# Reshaping a minibinder for an actinomycete iron chaperone

The target is an iron chaperone from Actinomycetes, or possibly one domain of it. Its binding site spans several strands and neighbouring loops, mixing aromatic, aliphatic and basic side chains. The starting design is a helical, 73-residue minibinder. All structures and binding effects here are predicted by computer, not measured in a laboratory.

Target sequence: MDVDEYMAGVPAERRAVLEEVRTLCQRELTGFTEVIAYRMPSYLREGVAEVAFASQRQYISLYFLRRDVLDAHNLTGLDVGKGCIRYRRPEAIDLGLIRALLAATAASTGPVC

Starting binder: SFLEEILEEFAEQNLPQNFDLFFAILYDYIDNNDPDDEEVKEFTKALEKIMEKTGDPEIREKLRELLDKLKKN

Predicted complex (target, then binder):
Amino acid sequence: MDVDEYMAGVPAERRAVLEEVRTLCQRELTGFTEVIAYRMPSYLREGVAEVAFASQRQYISLYFLRRDVLDAHNLTGLDVGKGCIRYRRPEAIDLGLIRALLAATAASTGPVC
Amino acid sequence: SFLEEILEEFAEQNLPQNFDLFFAILYDYIDNNDPDDEEVKEFTKALEKIMEKTGDPEIREKLRELLDKLKKN
């Protein structure tokens, strides 16, 4: 399975926004490699995964694995896990925030968490 | 199962390069999917096996955190 095949299997109500998330990942994460890892689209720099996203059974997960990235942004009101943000409604995804998190990832030299 | 597939993929990729993604995915899954007793048993056995194989103390501590989280379920 590749990322194109993954996207084709995404539920219709999530596909448009996740295609936009994918486009932002490809645009902002220059020098990263896009692969499927752990059954989800993942973005690796020098073999280390730093970003991923998944359409899960009941929610969307967006993973930002650099420790300083999520800590440096206002995530009030969001469902935040360890290194991830969860969205139960696709329309709640703020693409401006996602772009900011991706740009911060690309610029980060901190530890991966 | 999803857990079984994630555990199998992790074992194939060798620990240090993908562990942080592995940890984030599993931590998220346990938080939001309430694994049943059989999944908890399967996952516990697999994590304990991985922990016995690794000598890295940081990885061992994160694996313990996952195990503790499963027990609170």

Each round makes replacements in the running best, initially the starting binder.

## Round 1: I6V

Binder I6, in helix 1, rests against target Y38. Does shortening it to valine compromise binding?

Prediction: No, it's an improvement, and I6V is carried forward. V6 still touches target Y38, and binder F2 now reaches target M40. The smaller side chain may let the helix settle closer.

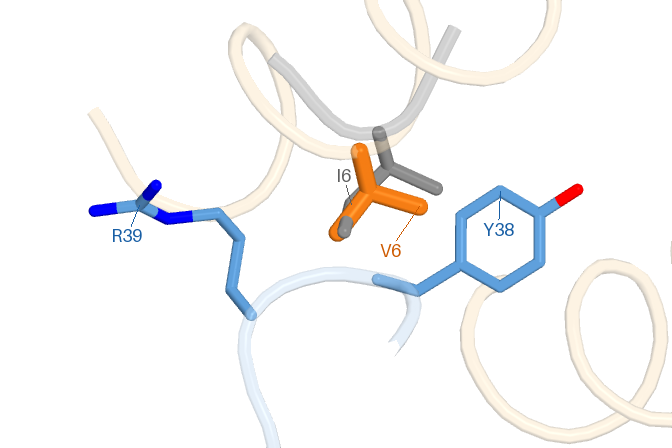
I6V beside target Y38 and R39, with the old side chain gray, the new one orange and target residues blue. In every panel, a dashed line is a polar contact in that particular model; only those that persist from model to model count as bonds in the text.

## Round 2: F10Q and Q13W

In helix 1, binder F10 lies against target Y38 and binder Q13 hydrogen-bonds to it. Would you expect F10Q with Q13W to help engagement?

Prediction: No, they should hinder it, and both are dropped. Q10 touches and hydrogen-bonds to target Y38, W13 meets target A37, and binder D20 leaves target V112 and C113. Moving the aromatic bulk may shift the binder, though neither replacement is isolated.

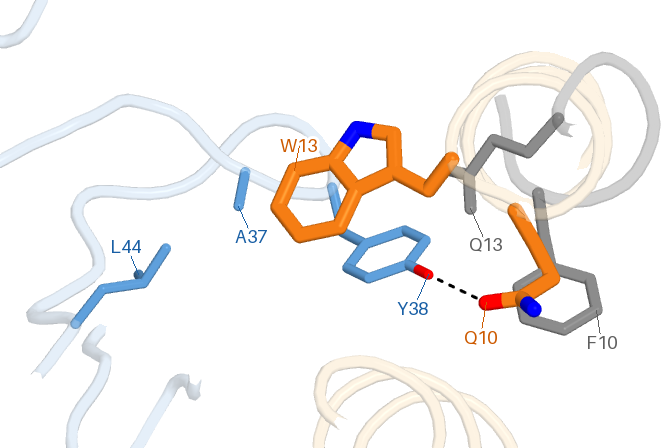
F10Q and Q13W near target A37, Y38 and L44.

## Round 3: L21M and D28E

In helix 2, binder L21 nestles among target Y38, A49, A52 and L65. Binder D28 hydrogen-bonds to target S61 and Y63 and forms a salt bridge with R86. Do L21M and D28E favour or disfavour binding?

Prediction: They strongly disfavour it and are discarded. M21 trades target A52 for M40. E28 keeps the salt bridge but hydrogen-bonds to target Y59 instead of S61 and Y63. Both side chains are longer and may overshoot closely fitted sites.

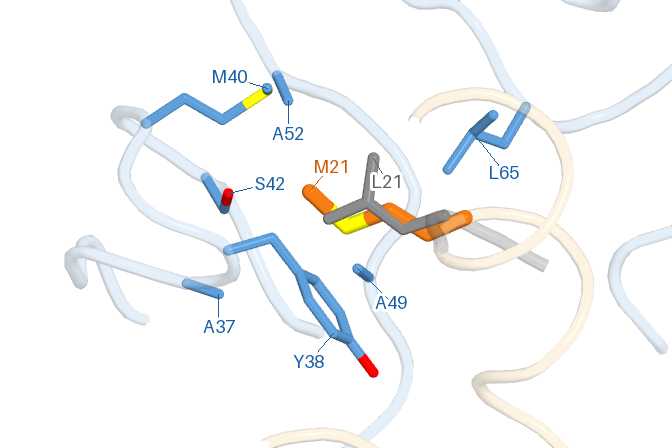
L21M among target Y38, M40, A49, A52 and L65.

## Round 4: N18S

Binder N18, in helix 2, touches target A49 and hydrogen-bonds to its backbone. Does serine compromise binding relative to the running best?

Prediction: Yes, it compromises it, so N18 stays. S18 turns to target Y38, whose hydrogen bonds with binder Q13 and Q17 disappear. Serine may be too small to fill this space.

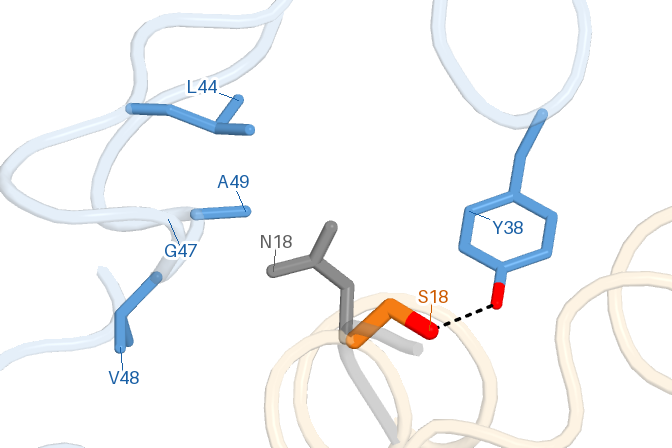
N18S near target Y38, L44 and A49.

## Round 5: Y27R and N33L

Binder Y27, in helix 2, leans on target K82, while the binder's loop residue N33 hydrogen-bonds to target Y59. Should Y27R with N33L help the binder engage?

Prediction: Yes, the pair should help, and it joins the running best. R27 lies along target K82 and hydrogen-bonds to its backbone, while L33 makes no lasting contact. Binder D31 gains a salt bridge to target R86, though binder E65 loses its own to K82. The new polar contacts may outweigh the repulsion between arginine and lysine.

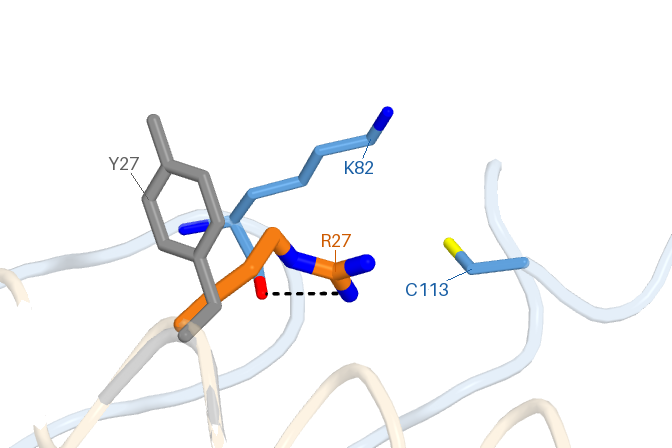
Y27R beside target K82 and C113.

## Round 6: F2N and E5L

In helix 1, binder F2 touches target R39, M40 and Q56, and binder E5 forms a salt bridge with R39. Do F2N and E5L favour or disfavour binding?

Prediction: They do neither, and the running best stands. N2 only grazes target R39, while L5 and binder V6 rest against it. Nonpolar contact may offset the losses, or this end of the helix may contribute little.

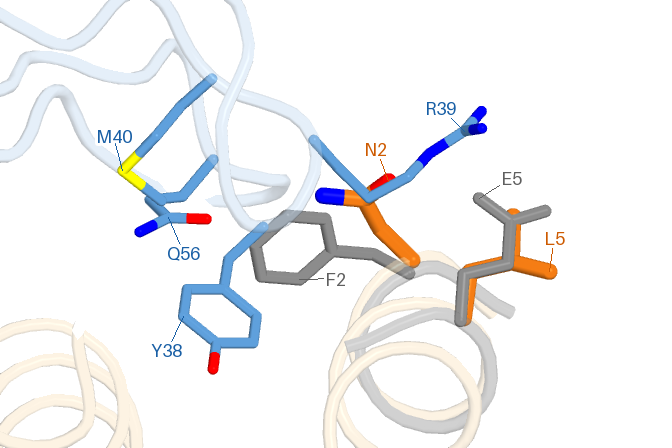
F2N and E5L near target R39, M40 and Q56.

## Round 7: V6E and R27L

Binder V6 touches target Y38, and binder R27 holds the backbone of target K82. Do V6E and R27L compromise binding?

Prediction: Yes, so neither is kept. E6 and L27 touch the same partners, but leucine's side chain cannot hydrogen-bond, and binder F2 leaves target M40 and Q56. That missing bond or the new charge beside Y38 could be responsible.

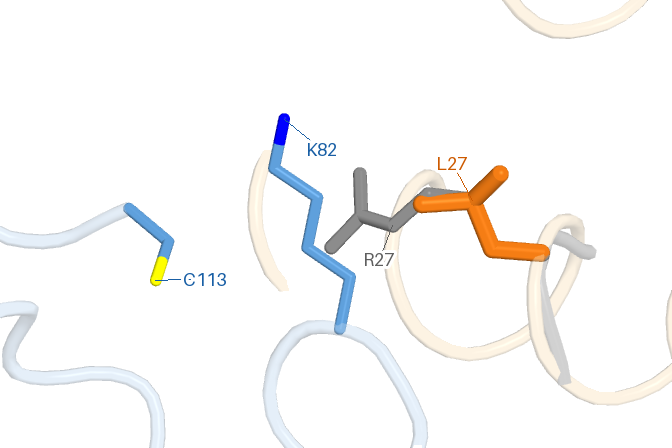
R27L beside target K82 and C113.

## Round 8: V6I and D31Q

Binder V6 sits against target Y38, and binder D31, in helix 2, pairs with target R86. Would you expect V6I with D31Q to help engagement?

Prediction: No, they should hinder it greatly, and both are dropped. Neutral Q31 offers target R86 a hydrogen bond in place of the salt bridge. I6 still touches Y38, but binder F2 loses target M40. Round 1 already counts against isoleucine, and the lost charge probably adds to the cost.

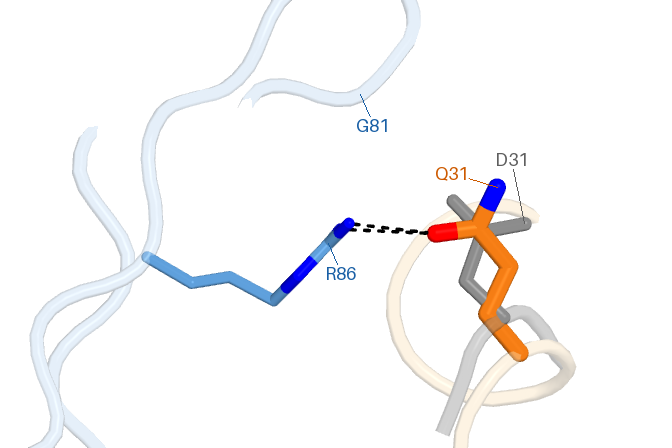
D31Q near target G81 and R86.

## Round 9: R27Y and K62F

Binder R27 hydrogen-bonds to the target K82 backbone, and binder K62, in helix 4, just brushes target C113. Do R27Y and K62F favour or disfavour binding?

Prediction: They disfavour it heavily and are set aside. Y27 touches K82 without the hydrogen bond, F62 finds no stable partner, and binder D31 no longer packs against target R86. This fits a preference for arginine at 27, although F62 may share the blame.

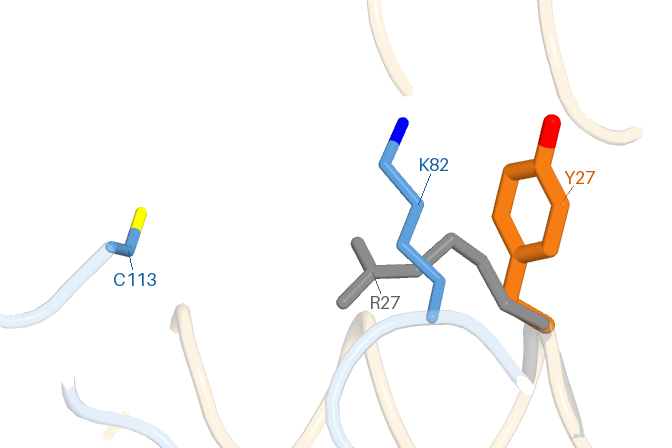
R27Y next to target K82 and C113.

## Round 10: N18E and D20S

In helix 2, binder N18 hydrogen-bonds to the target A49 backbone, and binder D20 touches target V112 and C113. Do N18E and D20S compromise binding?

Prediction: No, the variant roughly matches the running best, which is retained. E18 meets target V48, and S20 hydrogen-bonds to the target C113 backbone. These contacts may compensate, so the bond to A49 seems dispensable.

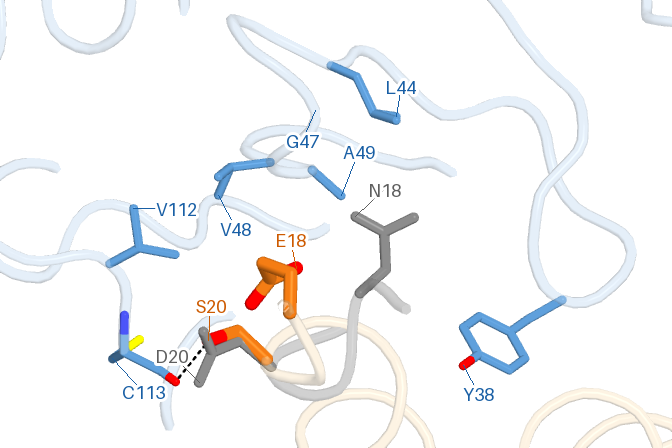
N18E and D20S near target V48, A49, V112 and C113.

## Round 11: A24R and D28S

Binder A24, in helix 2, sits against target Y63. Binder D28 bonds with target Y59, S61, Y63 and R86. Should A24R with D28S help engagement?

Prediction: No, they should hinder it severely, and they are discarded. The complex cannot be modelled reliably, so new contacts are unknown. Arginine plausibly crowds a space suited to alanine, while serine gives up the charge that complements R86.

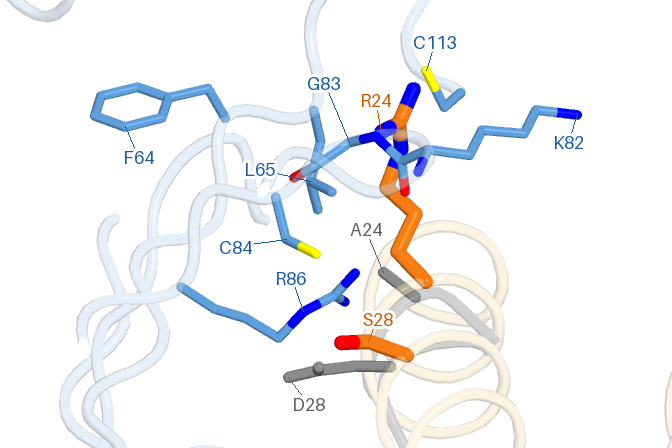
A24R and D28S laid onto the earlier design's pose, near target L65, K82, C84 and R86.

## Round 12: P16S and D31E

Binder P16, in helix 2, has no lasting target contact, while binder D31 packs and pairs with target R86. Do P16S and D31E favour or disfavour binding?

Prediction: They disfavour it, and the running best is unchanged. S16 stays clear of the target, and binder R27 loses its hydrogen bond to target K82. E31 keeps the salt bridge without the packing, perhaps because it is too long. Removing proline could also alter the helix.

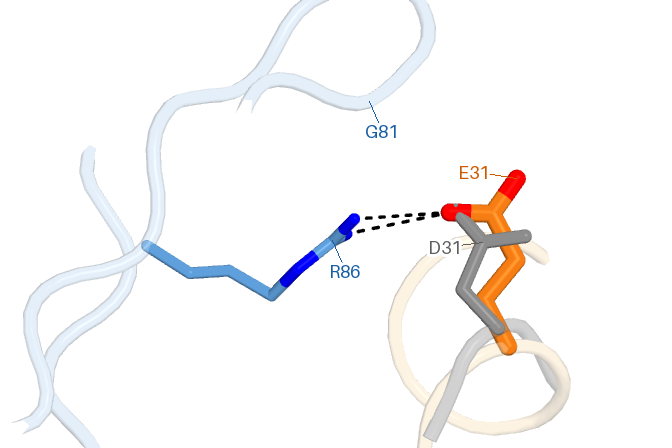
D31E beside target G81 and R86.

## Round 13: N18L and N32M

Binder N18 hydrogen-bonds to the target A49 backbone. Binder N32, late in helix 2, touches target Y59 and R86 and hydrogen-bonds to R88. Do N18L and N32M compromise binding?

Prediction: No, they improve it, and both are carried forward. L18 packs against target Y38 and L44, and M32 keeps Y59 and R86 but loses R88. Binder Q17 moves against target G47 and V48, forming a backbone-to-backbone hydrogen bond with A49. Burying more nonpolar surface probably helps, though the credit cannot be divided.

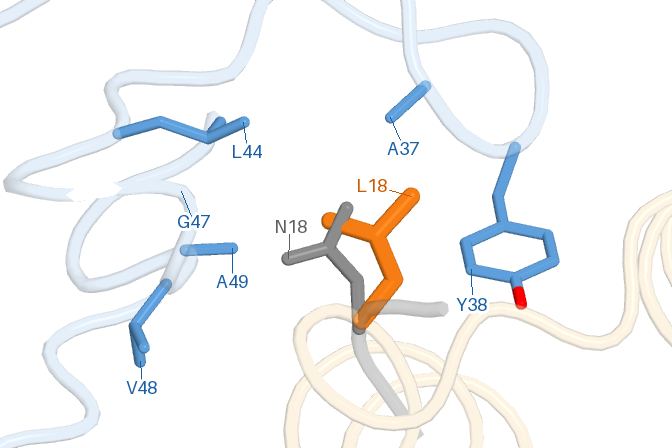
N18L among target Y38, L44, V48 and A49.

## Round 14: L18W and L21V

Binder L18 and L21 both touch target Y38, with L21 also reaching target A49, A52 and L65. Would you expect L18W with L21V to help engagement?

Prediction: No, they should hinder it badly, so both leucines stay. No trustworthy binding arrangement emerges. Tryptophan may be too bulky, and valine may leave the pocket underfilled and the helix less stable.

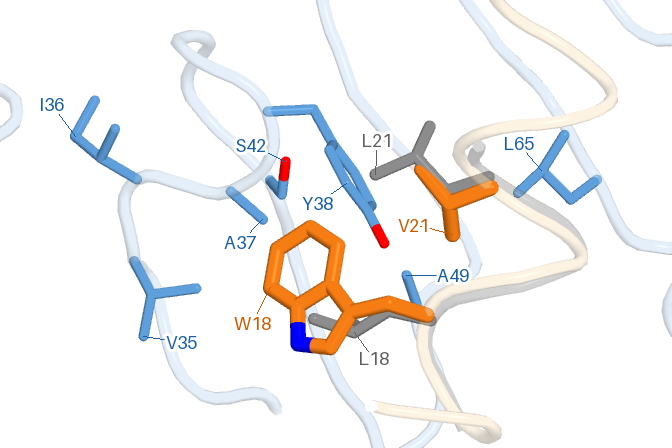
L18W and L21V laid onto the earlier design's pose, near target Y38, A49 and L65.

## Round 15: E9T and D31E

Binder E9, in helix 1, touches target Y38 and hydrogen-bonds to its backbone. Binder D31 pairs with target R86. Do E9T and D31E favour or disfavour binding?

Prediction: They disfavour it and are dropped. T9 touches Y38 without the hydrogen bond, and binder Q17 loses its bond to target A49. E31 again keeps only the salt bridge. Aspartate seems the better fit, although D31E is never tested alone.

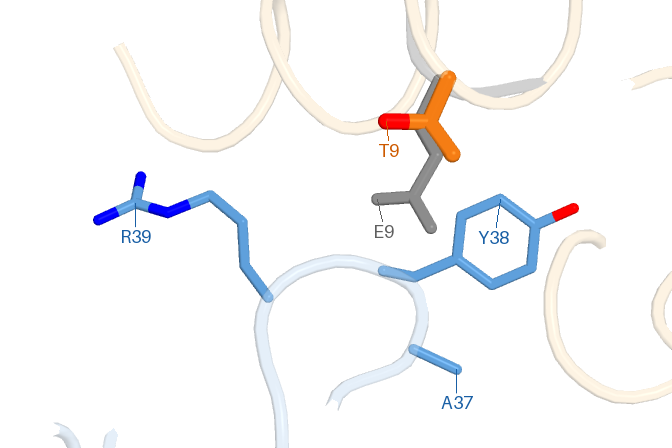
E9T near target A37, Y38 and R39.

## Round 16: L33N and A46G

Neither binder L33, in a loop, nor binder A46, in helix 3, consistently touches the target. Do L33N and A46G compromise binding?

Prediction: No, the result is about level, and the running best stands. N33 regains its hydrogen bond to target Y59, while G46 makes no contact. Unless the effects cancel, position 33 matters little, pointing to Y27R as the likelier source of round 5's gain.

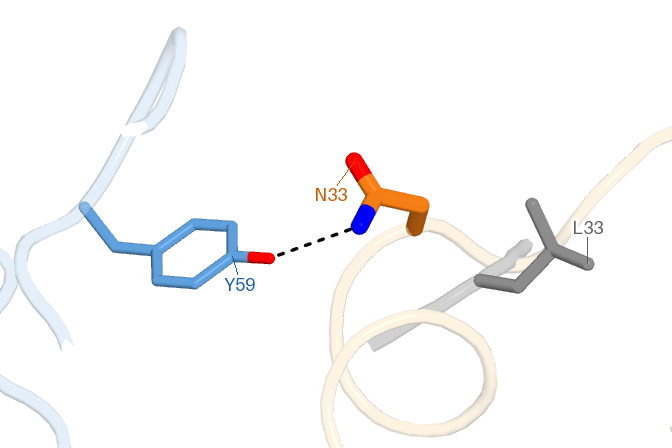
L33N beside target Y59.

## Round 17: E52R

Binder E52, in helix 3, has no regular target partner. Should reversing its charge with arginine help engagement?

Prediction: No, engagement seems unaffected, and E52 stays. R52 also lies away from the target, which probably explains the tolerance. Binder R27 loses its hydrogen bond to target K82 without evident cost, so that bond alone may not explain arginine's apparent advantage at 27.

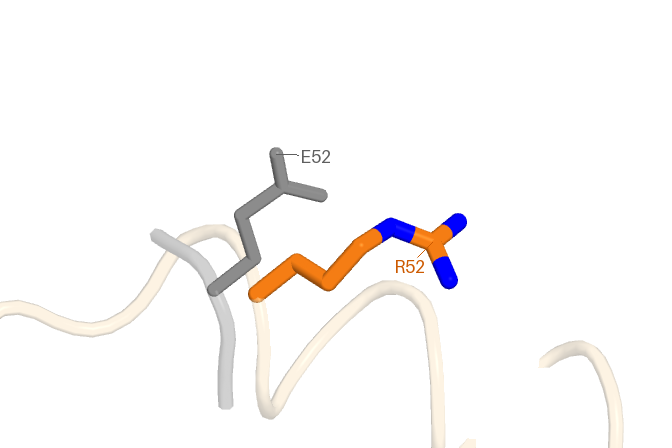
E52R, with no target residue close enough to draw.

## What this target wants from a binder

The overall best comes from round 13 and carries I6V, N18L, Y27R, N32M and N33L. It is predicted to bind far better than the starting design, with a confidently modelled interface.

Final binder: SFLEEVLEEFAEQNLPQLFDLFFAILRDYIDMLDPDDEEVKEFTKALEKIMEKTGDPEIREKLRELLDKLKKN

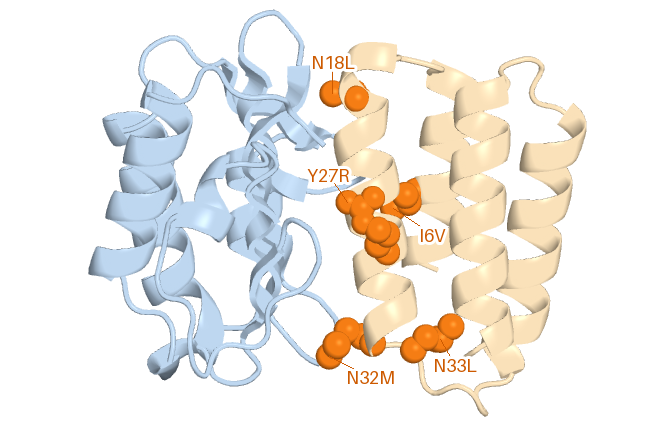
The final complex, with the target pale blue, the binder pale orange and side chains that differ from the start as orange spheres.

The predictions favour a binder whose helix 2 carries most of the interface. Binder L18, L21, F22 and I25 supply nonpolar surface around target Y38, while small A24 fits against target Y63 and M32 covers target Y59. Helix 1 contributes compact V6 and hydrogen-bonding E9 at Y38.

On the polar side, the predictions favour short acids at binder 28 and 31 facing target R86, with D28 also bonding to target S61 and Y63. Arginine at binder 27 appears to suit target K82 despite their like charges. Binder positions 2, 5, 20, 33, 46 and 52 seem more forgiving.

The predictions argue against lengthening or neutralising those aspartates, resizing L21, adding bulk at 24, or placing serine or tryptophan at 18. Most of these lessons come from paired replacements, so the contribution of each position remains an inference.